The target, methylated-DNA--[protein]-cysteine S-methyltransferase: MKNFFEFVSPIGTLYIGEEDGFVIDISFEKPIGERRKTDVISKTIAEIEEYFNHKRTDFDIPIKLRGTKFQKEVYEYVRKISYGNRVSYSEVAKGIGSISRARAVGNALNKNPILILIPCHRVIKKSGEVGGFKIGLDNKNFLLNLERENYVKKI

The starting design, an 88-residue minibinder: MKTKIEELTEQFKEMGRQAGKGVFASQNMFKIKMLAMKGEITEKEFEEAYKEAYKILKKENPELAKILKALYKELHKLLLLEGVLPEN

This is the structural model for those sequences.
């Protein structure tokens, strides 16, 4: 059974989709399913709100990845990029054994099914330019700046 | 020191002003949500803060007040659905 629920966030209204207790979607679009705030969705919303309030850097949410084998390899690698860190598309490609495929990495991240929990915003161009657009440039910059301020509270 | 209503009113005003400059309202909407949750405000107090902000922005620039009104309707609906605001 698939369920979803939406919530207000600093980057827009986000929809969390889950199936059988695993988060499968976080995006700006309503996924297929029944609108129901399940336990895993409630936990996910709470943890993401903590993240946006500088109170959380890591997530303890069960997820299930979907996509091609290559896409899953990209997402699993990117999941391991620590809060406040940034890597290039080429570094991701090298890290998954496909050093020449940085453009394909970018395409996979553009199709990221689980925003925030798969931190595609932490992958940038080698030049230091932010690049890449699943969530829009303004939102990507917001997330990067939020993490640069790191966990220091703003008063 | 500002009251919870005064803080909320200031955030509503800022939401209208930033949106009037073409800036995304989402960050302001989130700040308003957090203030509502922290203050444990009633729907009536939430509306009072909006109405005060609307009155101020209307004097400043009527187009800003129109923008705020549209954003308020969307935000109010979302926060009712989220359970942040009580239904009554």
């Amino acid at each position: 059974m698939k369920n979803f629920f939406e919530f207000v966030s600093p980057i827009g209204t986000l929809y969390i989709g889950e199936e059988d207790g695993f988060v499968i979607d976080i995006s700006f679009e309503k996924p297929i399913g029944e609108r129901r705030k399940t336990d895993v969705i409630s936990k996910t919303i709470a943890e993401i709100e903590e993240y946006f309030n500088h109170k959380r850097t890591d997530f303890d949410i069960p997820i299930k990845l979907r996509g091609t084998k290559f896409q899953k390899e990209v997402y699993e690698y990117v999941r391991k990029i620590s809060y406040g860190n940034r890597v290039s598309y080429s570094e991701v490609a090298k890290g998954i054994g496909s050093i020449s495929r940085a453009r394909a990495v970018g395409n996979a991240l553009n199709k990221n099914p689980i925003l925030i929990l798969i931190p595609c915003h932490r992958v940038i161009k080698k030049s230091g330019e932010v690049g890449g657009f699943k969530i829009g440039l303004d939102n990507k910059n917001f997330l990067l700046n939020l993490e640069r301020e790191n966990y220091v509270k703003k008063i | 020191m500002k009251t919870k209503i005064e803080e909320l009113t200031e955030q509503f005003k800022e939401m209208g002003r930033q949106a009037g400059k073409g800036v995304f309202a989402s960050q302001n909407m989130f700040k308003i949500k957090m203030l509502a949750m922290k203050g444990e405000i009633t729907e009536k107090e939430f509306e009072e803060a909006y109405k005060e902000a609307y009155k101020i922005l209307k004097k400043e620039n009527p187009e800003l007040a129109k923008i705020l009104k549209a954003l308020y309707k969307e935000l109010h609906k979302l926060l009712l659905l989220e359970g942040v605001l009580p239904e009554n």

The site centers on a target strand running from Phe5 to Ser9 and the loop at Pro10 and Ile11, with Arg35, Glu49, Phe52, Asn53 and Phe142 nearby. The binder meets it mainly with helix 2, carrying Gln27, Phe30 and Lys33, and helix 4, carrying Leu78, Leu81 and Glu82. Everything said here about binding, structures and outcomes alike, comes from computation rather than measurement.

The first mutant has isoleucine in place of Phe30 and histidine in place of Leu79. Predicted binding is greatly reduced. Phe30 lies against the target's Ser9, Pro10, Phe52 and Asn53, whereas Leu79 only grazes target Val8. The mutant cannot be placed reliably on the target. Isoleucine may cover the patch less well than a ring, though the histidine could also be responsible. The starting design stays.

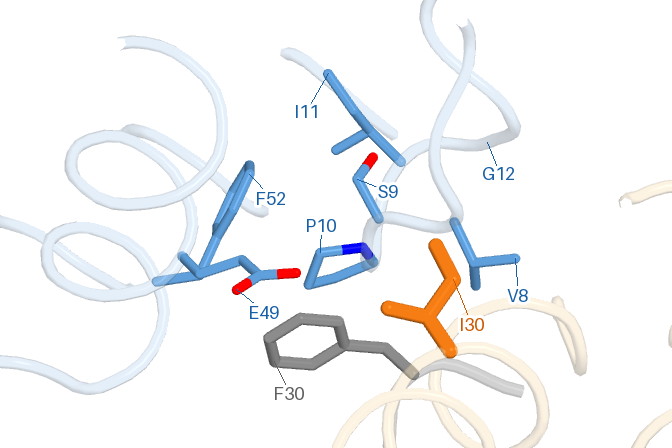
Isoleucine in place of Phe30, overlaid on the earlier pose near target Ser9, Pro10 and Phe52, with the old side chain gray, the new one orange and target residues blue. These views use one predicted model apiece and draw its polar contacts as dashes; only those that persist from model to model count as bonds in the text.

Next come proline in place of Phe24, tryptophan in place of Phe30, isoleucine in place of Leu80 and aspartate in place of Asn88. Predicted binding is greatly improved. Trp30 keeps the contacts with target Ser9, Pro10 and Phe52 and exchanges Asn53 for Glu49. Loop position 24 lets go of target Asp138, the binder's Glu82 loses a backbone hydrogen bond to target Lys37, and positions 80 and 88 make no lasting contact before or after. The broader indole ring is a plausible source of the gain, but its effect cannot be separated from the others. All four mutations are carried forward in what is now the best design so far.

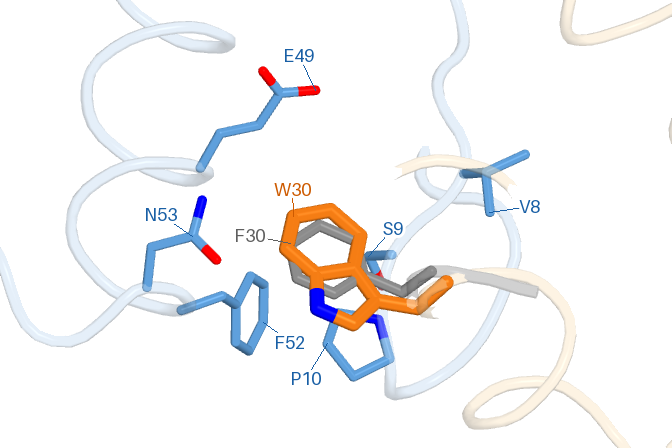
Tryptophan in place of Phe30, among target Ser9, Pro10, Glu49, Phe52 and Asn53.

With glycine in place of Ser26 and serine in place of Leu81, predicted binding is essentially unchanged. Ser26, on helix 2, hydrogen-bonds to the backbone of target Pro10 and rests on Ile11, while glycine only brushes that loop. Leu81 lies against target Glu6 and Arg35, and serine trades this packing for a hydrogen bond to the arginine, which may offset the losses. Neither mutation is kept.

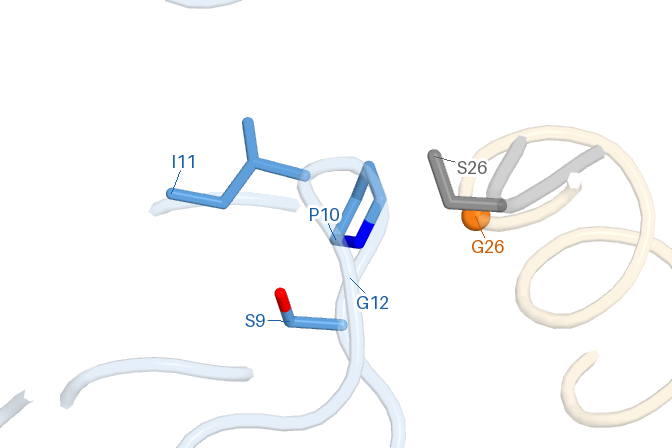
Glycine in place of Ser26, beside target Ser9, Pro10, Ile11 and Gly12.

Histidine in place of Lys33, together with asparagine in place of Met34, is computed to be strongly unfavorable. Lys33 packs against target Val8, hydrogen-bonds to its backbone and forms a salt bridge with target Glu49; its neighbor Met34 scarcely reaches target Asn53. No convincing complex emerges for the mutant. Histidine is shorter than lysine and mostly uncharged, so it probably cannot link the strand and the glutamate in the same way.

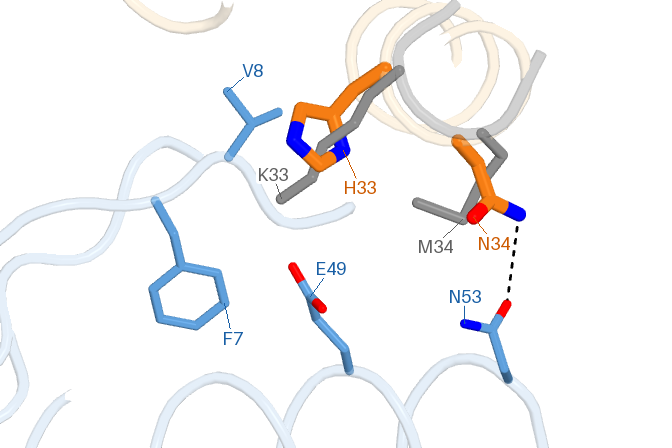
Histidine in place of Lys33 and asparagine in place of Met34, with target Val8, Glu49 and Asn53.

The next mutant puts leucine in place of Lys33, phenylalanine in place of both Leu78 and Leu79, and lysine in place of Glu82. Predicted binding is sharply reduced, and the binder's position becomes uncertain. Leucine cannot make the polar bonds of Lys33, and a ring may crowd the spot where Leu78 meets target Val8 and Thr13. Glu82 lies on target Phe7 and hydrogen-bonds to the Val8 backbone, close to the negative charge of target Glu49. Any benefit from reversing its charge fails to rescue this combination.

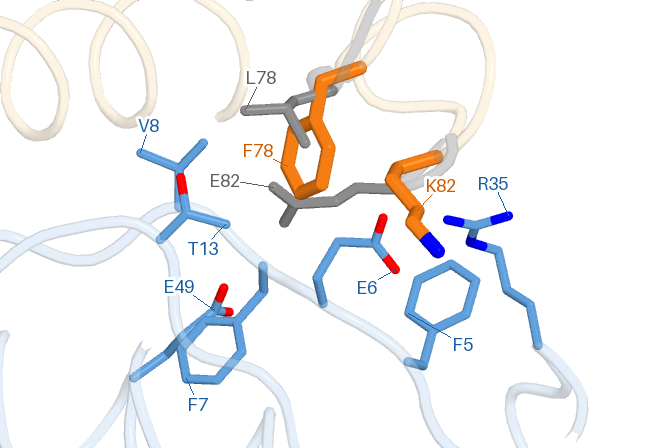
Lysine in place of Glu82 and phenylalanine in place of Leu78, overlaid on the earlier pose near target Phe7, Val8, Thr13 and Glu49.

Another combines leucine in place of Gln27, glutamine in place of both Trp30 and Lys33, and leucine in place of Glu82. This is computed to be very unfavorable. Gln27 normally sits against target Pro10 and Phe142, but the mutant gives no dependable structure for comparison. Removing the aromatic ring, the salt bridge and the glutamate together likely strips away too much of the interface.

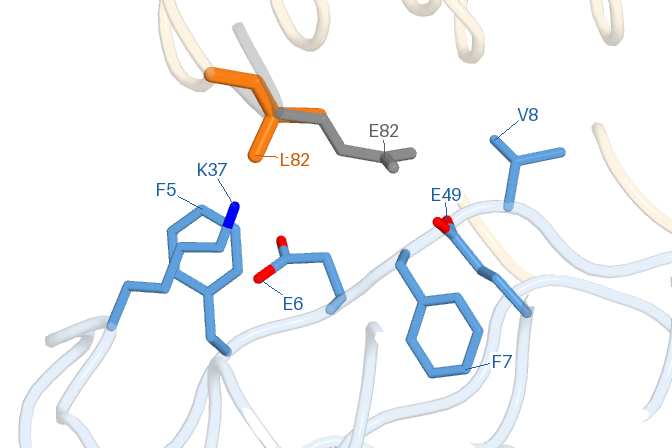
Leucine in place of Glu82, superimposed on the earlier pose beside target Phe7, Val8 and Glu49.

With arginine in place of Glu43 and arginine in place of Lys77, predicted binding is improved. The contacts do not explain why. Position 43, on helix 3, has no persistent contact with the target in either form. Lys77, on helix 4, has none either, and Arg77 comes near target Arg35, which would ordinarily be repulsive. This becomes the best design so far, and both arginines are carried forward.

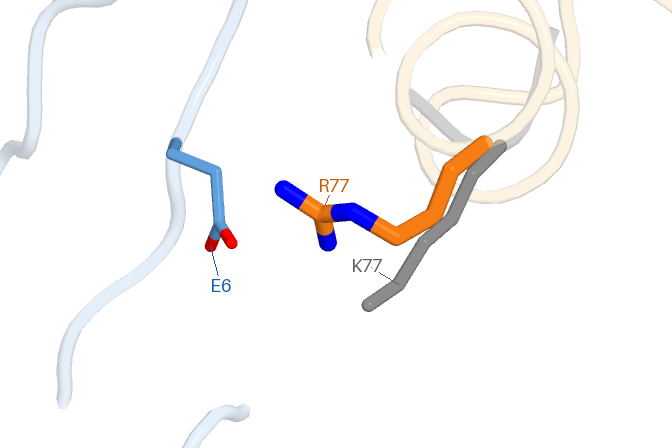
Arginine in place of Lys77, shown with target Glu6.

Now take lysine in place of Ser26, tyrosine in place of Trp30, glycine in place of Lys33 and asparagine in place of Leu78. Predicted binding is much reduced, with no well-defined binding mode. All four original residues touch the target, and both Lys33 and Leu78 cover its Val8. Glycine and asparagine would offer that valine little hydrophobic surface, which is one of several possible causes.

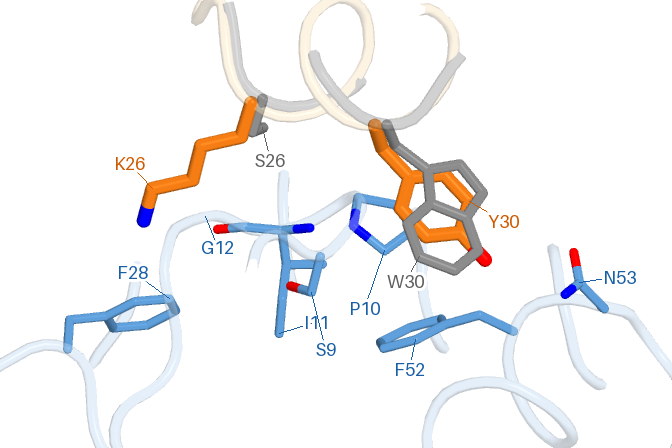
Tyrosine in place of Trp30 and lysine in place of Ser26, overlaid on the earlier pose near target Pro10, Ile11 and Phe52.

The pairing of lysine in place of Gln27 with methionine in place of Glu82 is computed to be strongly unfavorable. Lys27 still touches target Phe142 but leaves Pro10. Met82 lies against target Phe7 and Val8 without the backbone hydrogen bond, and the binder's Trp30 picks up target Asn53. Apparently the extra packing and the removal of a like charge near target Glu49 do not make up for what is lost.

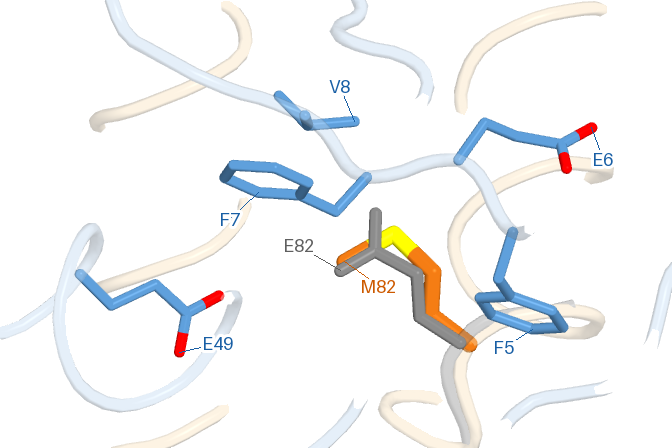
Methionine in place of Glu82, with target Phe7, Val8 and Glu49.

Valine in place of Ser26 and histidine in place of Arg77 leave predicted binding greatly reduced. The modelled placement is too uncertain to read contacts from. Valine lacks the hydroxyl that serine can offer the backbone of target Pro10. Since glycine lacks it too and is tolerated alongside Ser81, branched bulk against the loop seems a likelier problem. Losing Arg77, part of the previous gain, may also matter.

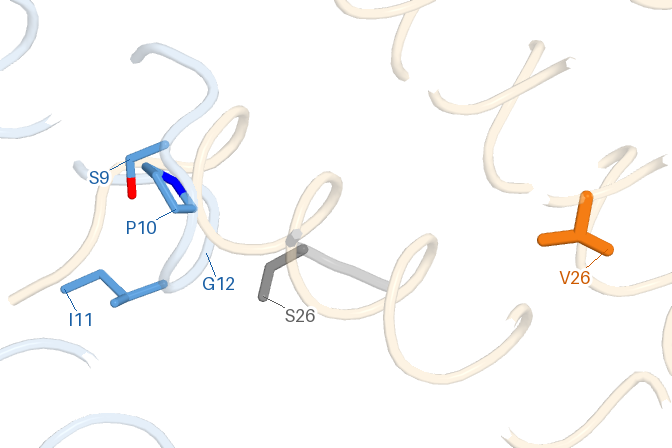
Valine in place of Ser26, superimposed on the earlier pose by target Pro10 and Ile11.

The next mutant has glycine in place of Ser26, proline in place of Gln27, phenylalanine in place of Trp30 and serine in place of Leu81. Predicted binding is reduced. Gly26 skims target Ser9 and Pro10, while Pro27 retains target Pro10 and Phe142. Phe30 touches the same residues as tryptophan, plus target Asn53. Ser81 replaces packing against target Phe5, Glu6 and Arg35 with hydrogen bonds to Glu6 and Arg35. Because Gly26 and Ser81 together are neutral in the earlier background, suspicion falls on the smaller ring or on a proline within helix 2.

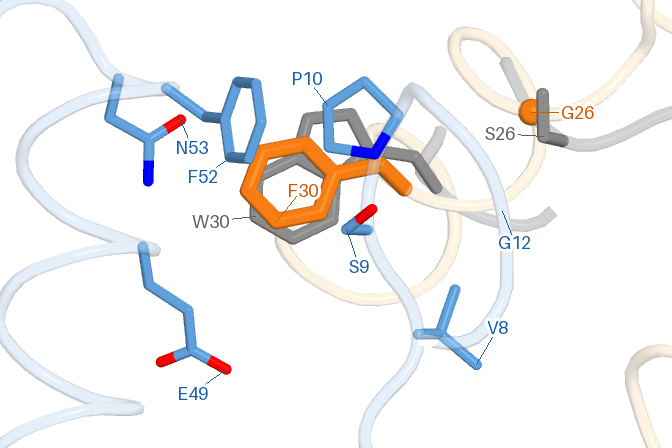
Phenylalanine in place of Trp30 and glycine in place of Ser26, near target Ser9, Pro10, Glu49 and Phe52.

Isoleucine in place of Met29, with glycine in place of Lys33, is computed to be highly unfavorable, and the binder finds no clear seat. Met29, on helix 2, makes only glancing contact with target Val8. The simpler reading is therefore the loss of the lysine's bonds to target Val8 and Glu49, perhaps compounded by glycine loosening the helix.

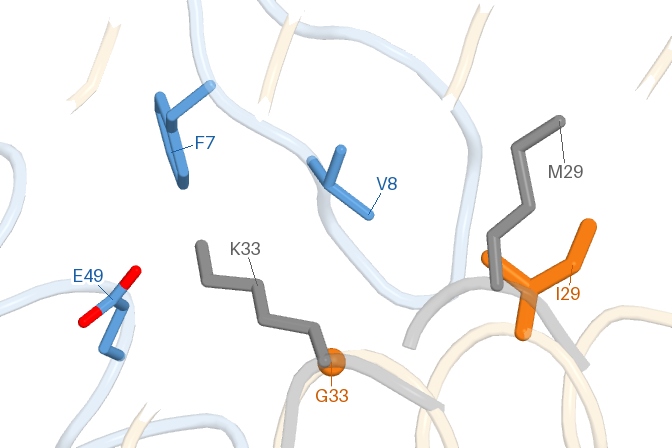
Glycine in place of Lys33 and isoleucine in place of Met29, overlaid on the earlier pose with target Phe7, Val8 and Glu49.

For histidine in place of Ser26 and methionine in place of Glu82, predicted binding is sharply reduced. His26 hydrogen-bonds to the backbone of target Ile11 instead of Pro10 and lies against Ile11 and Gly12, while the binder's Gln27 comes away from Pro10. Met82 again contacts target Phe7 and Val8 with no hydrogen bond. Both Met82 mutants thus lose that bond as well as the contact between position 27 and target Pro10, so either loss could be responsible.

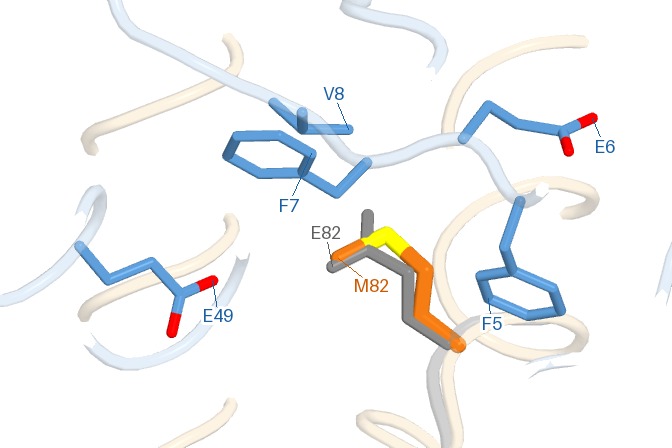
Methionine in place of Glu82, alongside the target strand from Phe5 to Val8 and target Glu49.

On helix 4, glutamine in place of Leu78 and tyrosine in place of Leu79 are computed to be very unfavorable. No trustworthy pose results. Glutamine would bring a polar amide to the surface where leucine covers target Val8 and Thr13, and tyrosine may be too large for a position at the fringe of that valine.

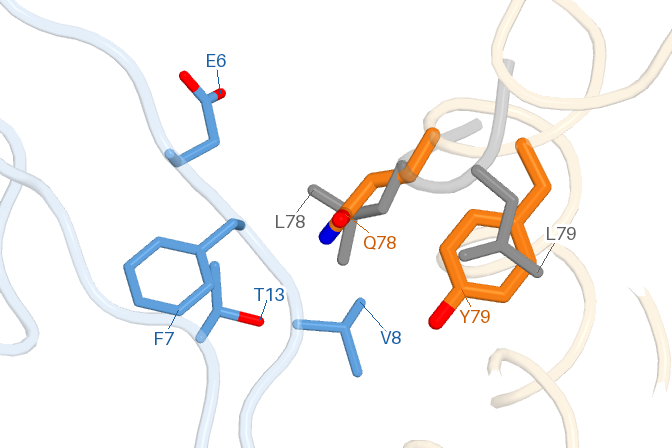
Glutamine in place of Leu78 and tyrosine in place of Leu79, superimposed on the earlier pose near target Val8 and Thr13.

Another mutant carries valine in place of Lys33, glutamine in place of Leu78, glycine in place of Leu81 and aspartate in place of Glu82. Predicted binding is greatly reduced, and the arrangement of the complex is unresolved. The original side chains together line the target strand from Phe5 to Val8. Aspartate keeps the charge but has less reach, and the other changes presumably cost the salt bridge and much of the packing.

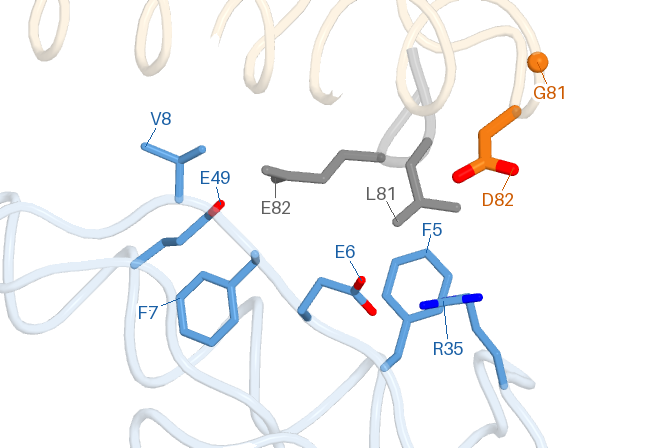
Aspartate in place of Glu82 and glycine in place of Leu81, overlaid on the earlier pose by target Phe5, Glu6, Phe7 and Arg35.

Tyrosine in place of Trp30, combined with lysine in place of Leu78, is computed to be strongly unfavorable. Here the binder shifts on the target. Tyr30 keeps target Pro10 but leaves Ser9, Glu49 and Phe52 for Phe142. Lys78 hardly reaches target Val8, and the binder's Leu81 loses target Phe5, Glu6 and Arg35. A charge at a hydrophobic contact may release helix 4, although the tyrosine could also drive the movement.

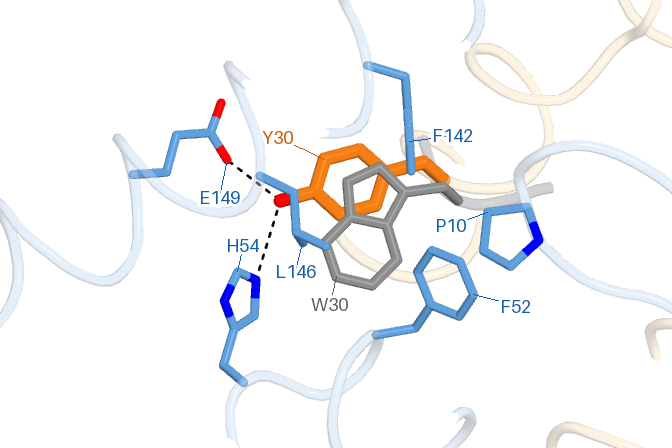
Tyrosine in place of Trp30, with the old binder overlaid on the new pose near target Pro10, Phe52 and Phe142.

With methionine in place of Gln27 and phenylalanine in place of Lys33, predicted binding is much reduced. The mutant has no credible docking position. Methionine could in principle lie against target Pro10 and Phe142 as glutamine does, but phenylalanine cannot supply the lysine's hydrogen bond or salt bridge, making it the likelier cause.

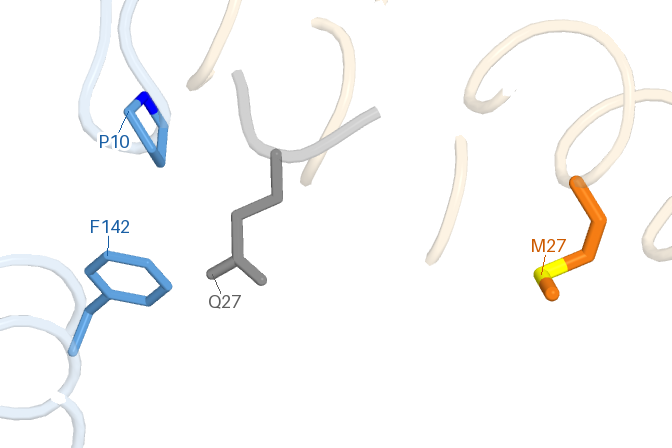
Methionine in place of Gln27, superimposed on the earlier pose beside target Pro10 and Phe142.

The best design overall carries Pro24, Trp30, Arg43, Arg77, Ile80 and Asp88. Its predicted binding is greatly improved over the start, and its interface is modelled with confidence.

Its sequence: MKTKIEELTEQFKEMGRQAGKGVPASQNMWKIKMLAMKGEITRKEFEEAYKEAYKILKKENPELAKILKALYKELHRLLILEGVLPED

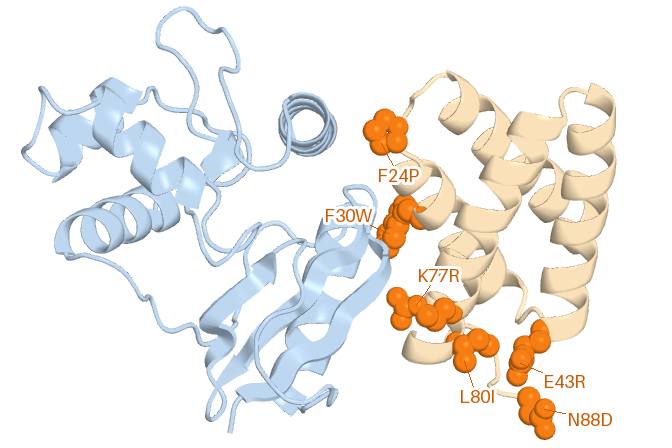
The whole final complex, with the target pale blue, the binder pale orange and side chains that differ from the start as orange spheres.

For this target, the predictions favor a binder that holds the strand around Val8 and the loop at Pro10 with both packing and hydrogen bonds to the backbone. Mutations always come in groups here, so preferences at single positions are inferences. On helix 2, the favored arrangement has a broad aromatic ring at position 30, tryptophan in the best design, against target Pro10 and Phe52, and lysine at 33 linking target Val8 to Glu49. Position 26 appears to need a small residue such as serine, and glutamine suits position 27, against target Pro10 and Phe142. On helix 4, the predictions favor leucine at 78, over target Val8 and Thr13, and glutamate at 82, despite its nearness to target Glu49. Position 81 seems more permissive, accepting a packing leucine or, in one combination, a hydrogen-bonding serine.

The predictions argue most consistently against replacing Lys33, since every mutant without it loses a defined pose. They also disfavor combinations with a nonaromatic residue at 30, a larger one at 26, a polar or aromatic one at 78, a ring at 79, or a substitute for Gln27 or Glu82.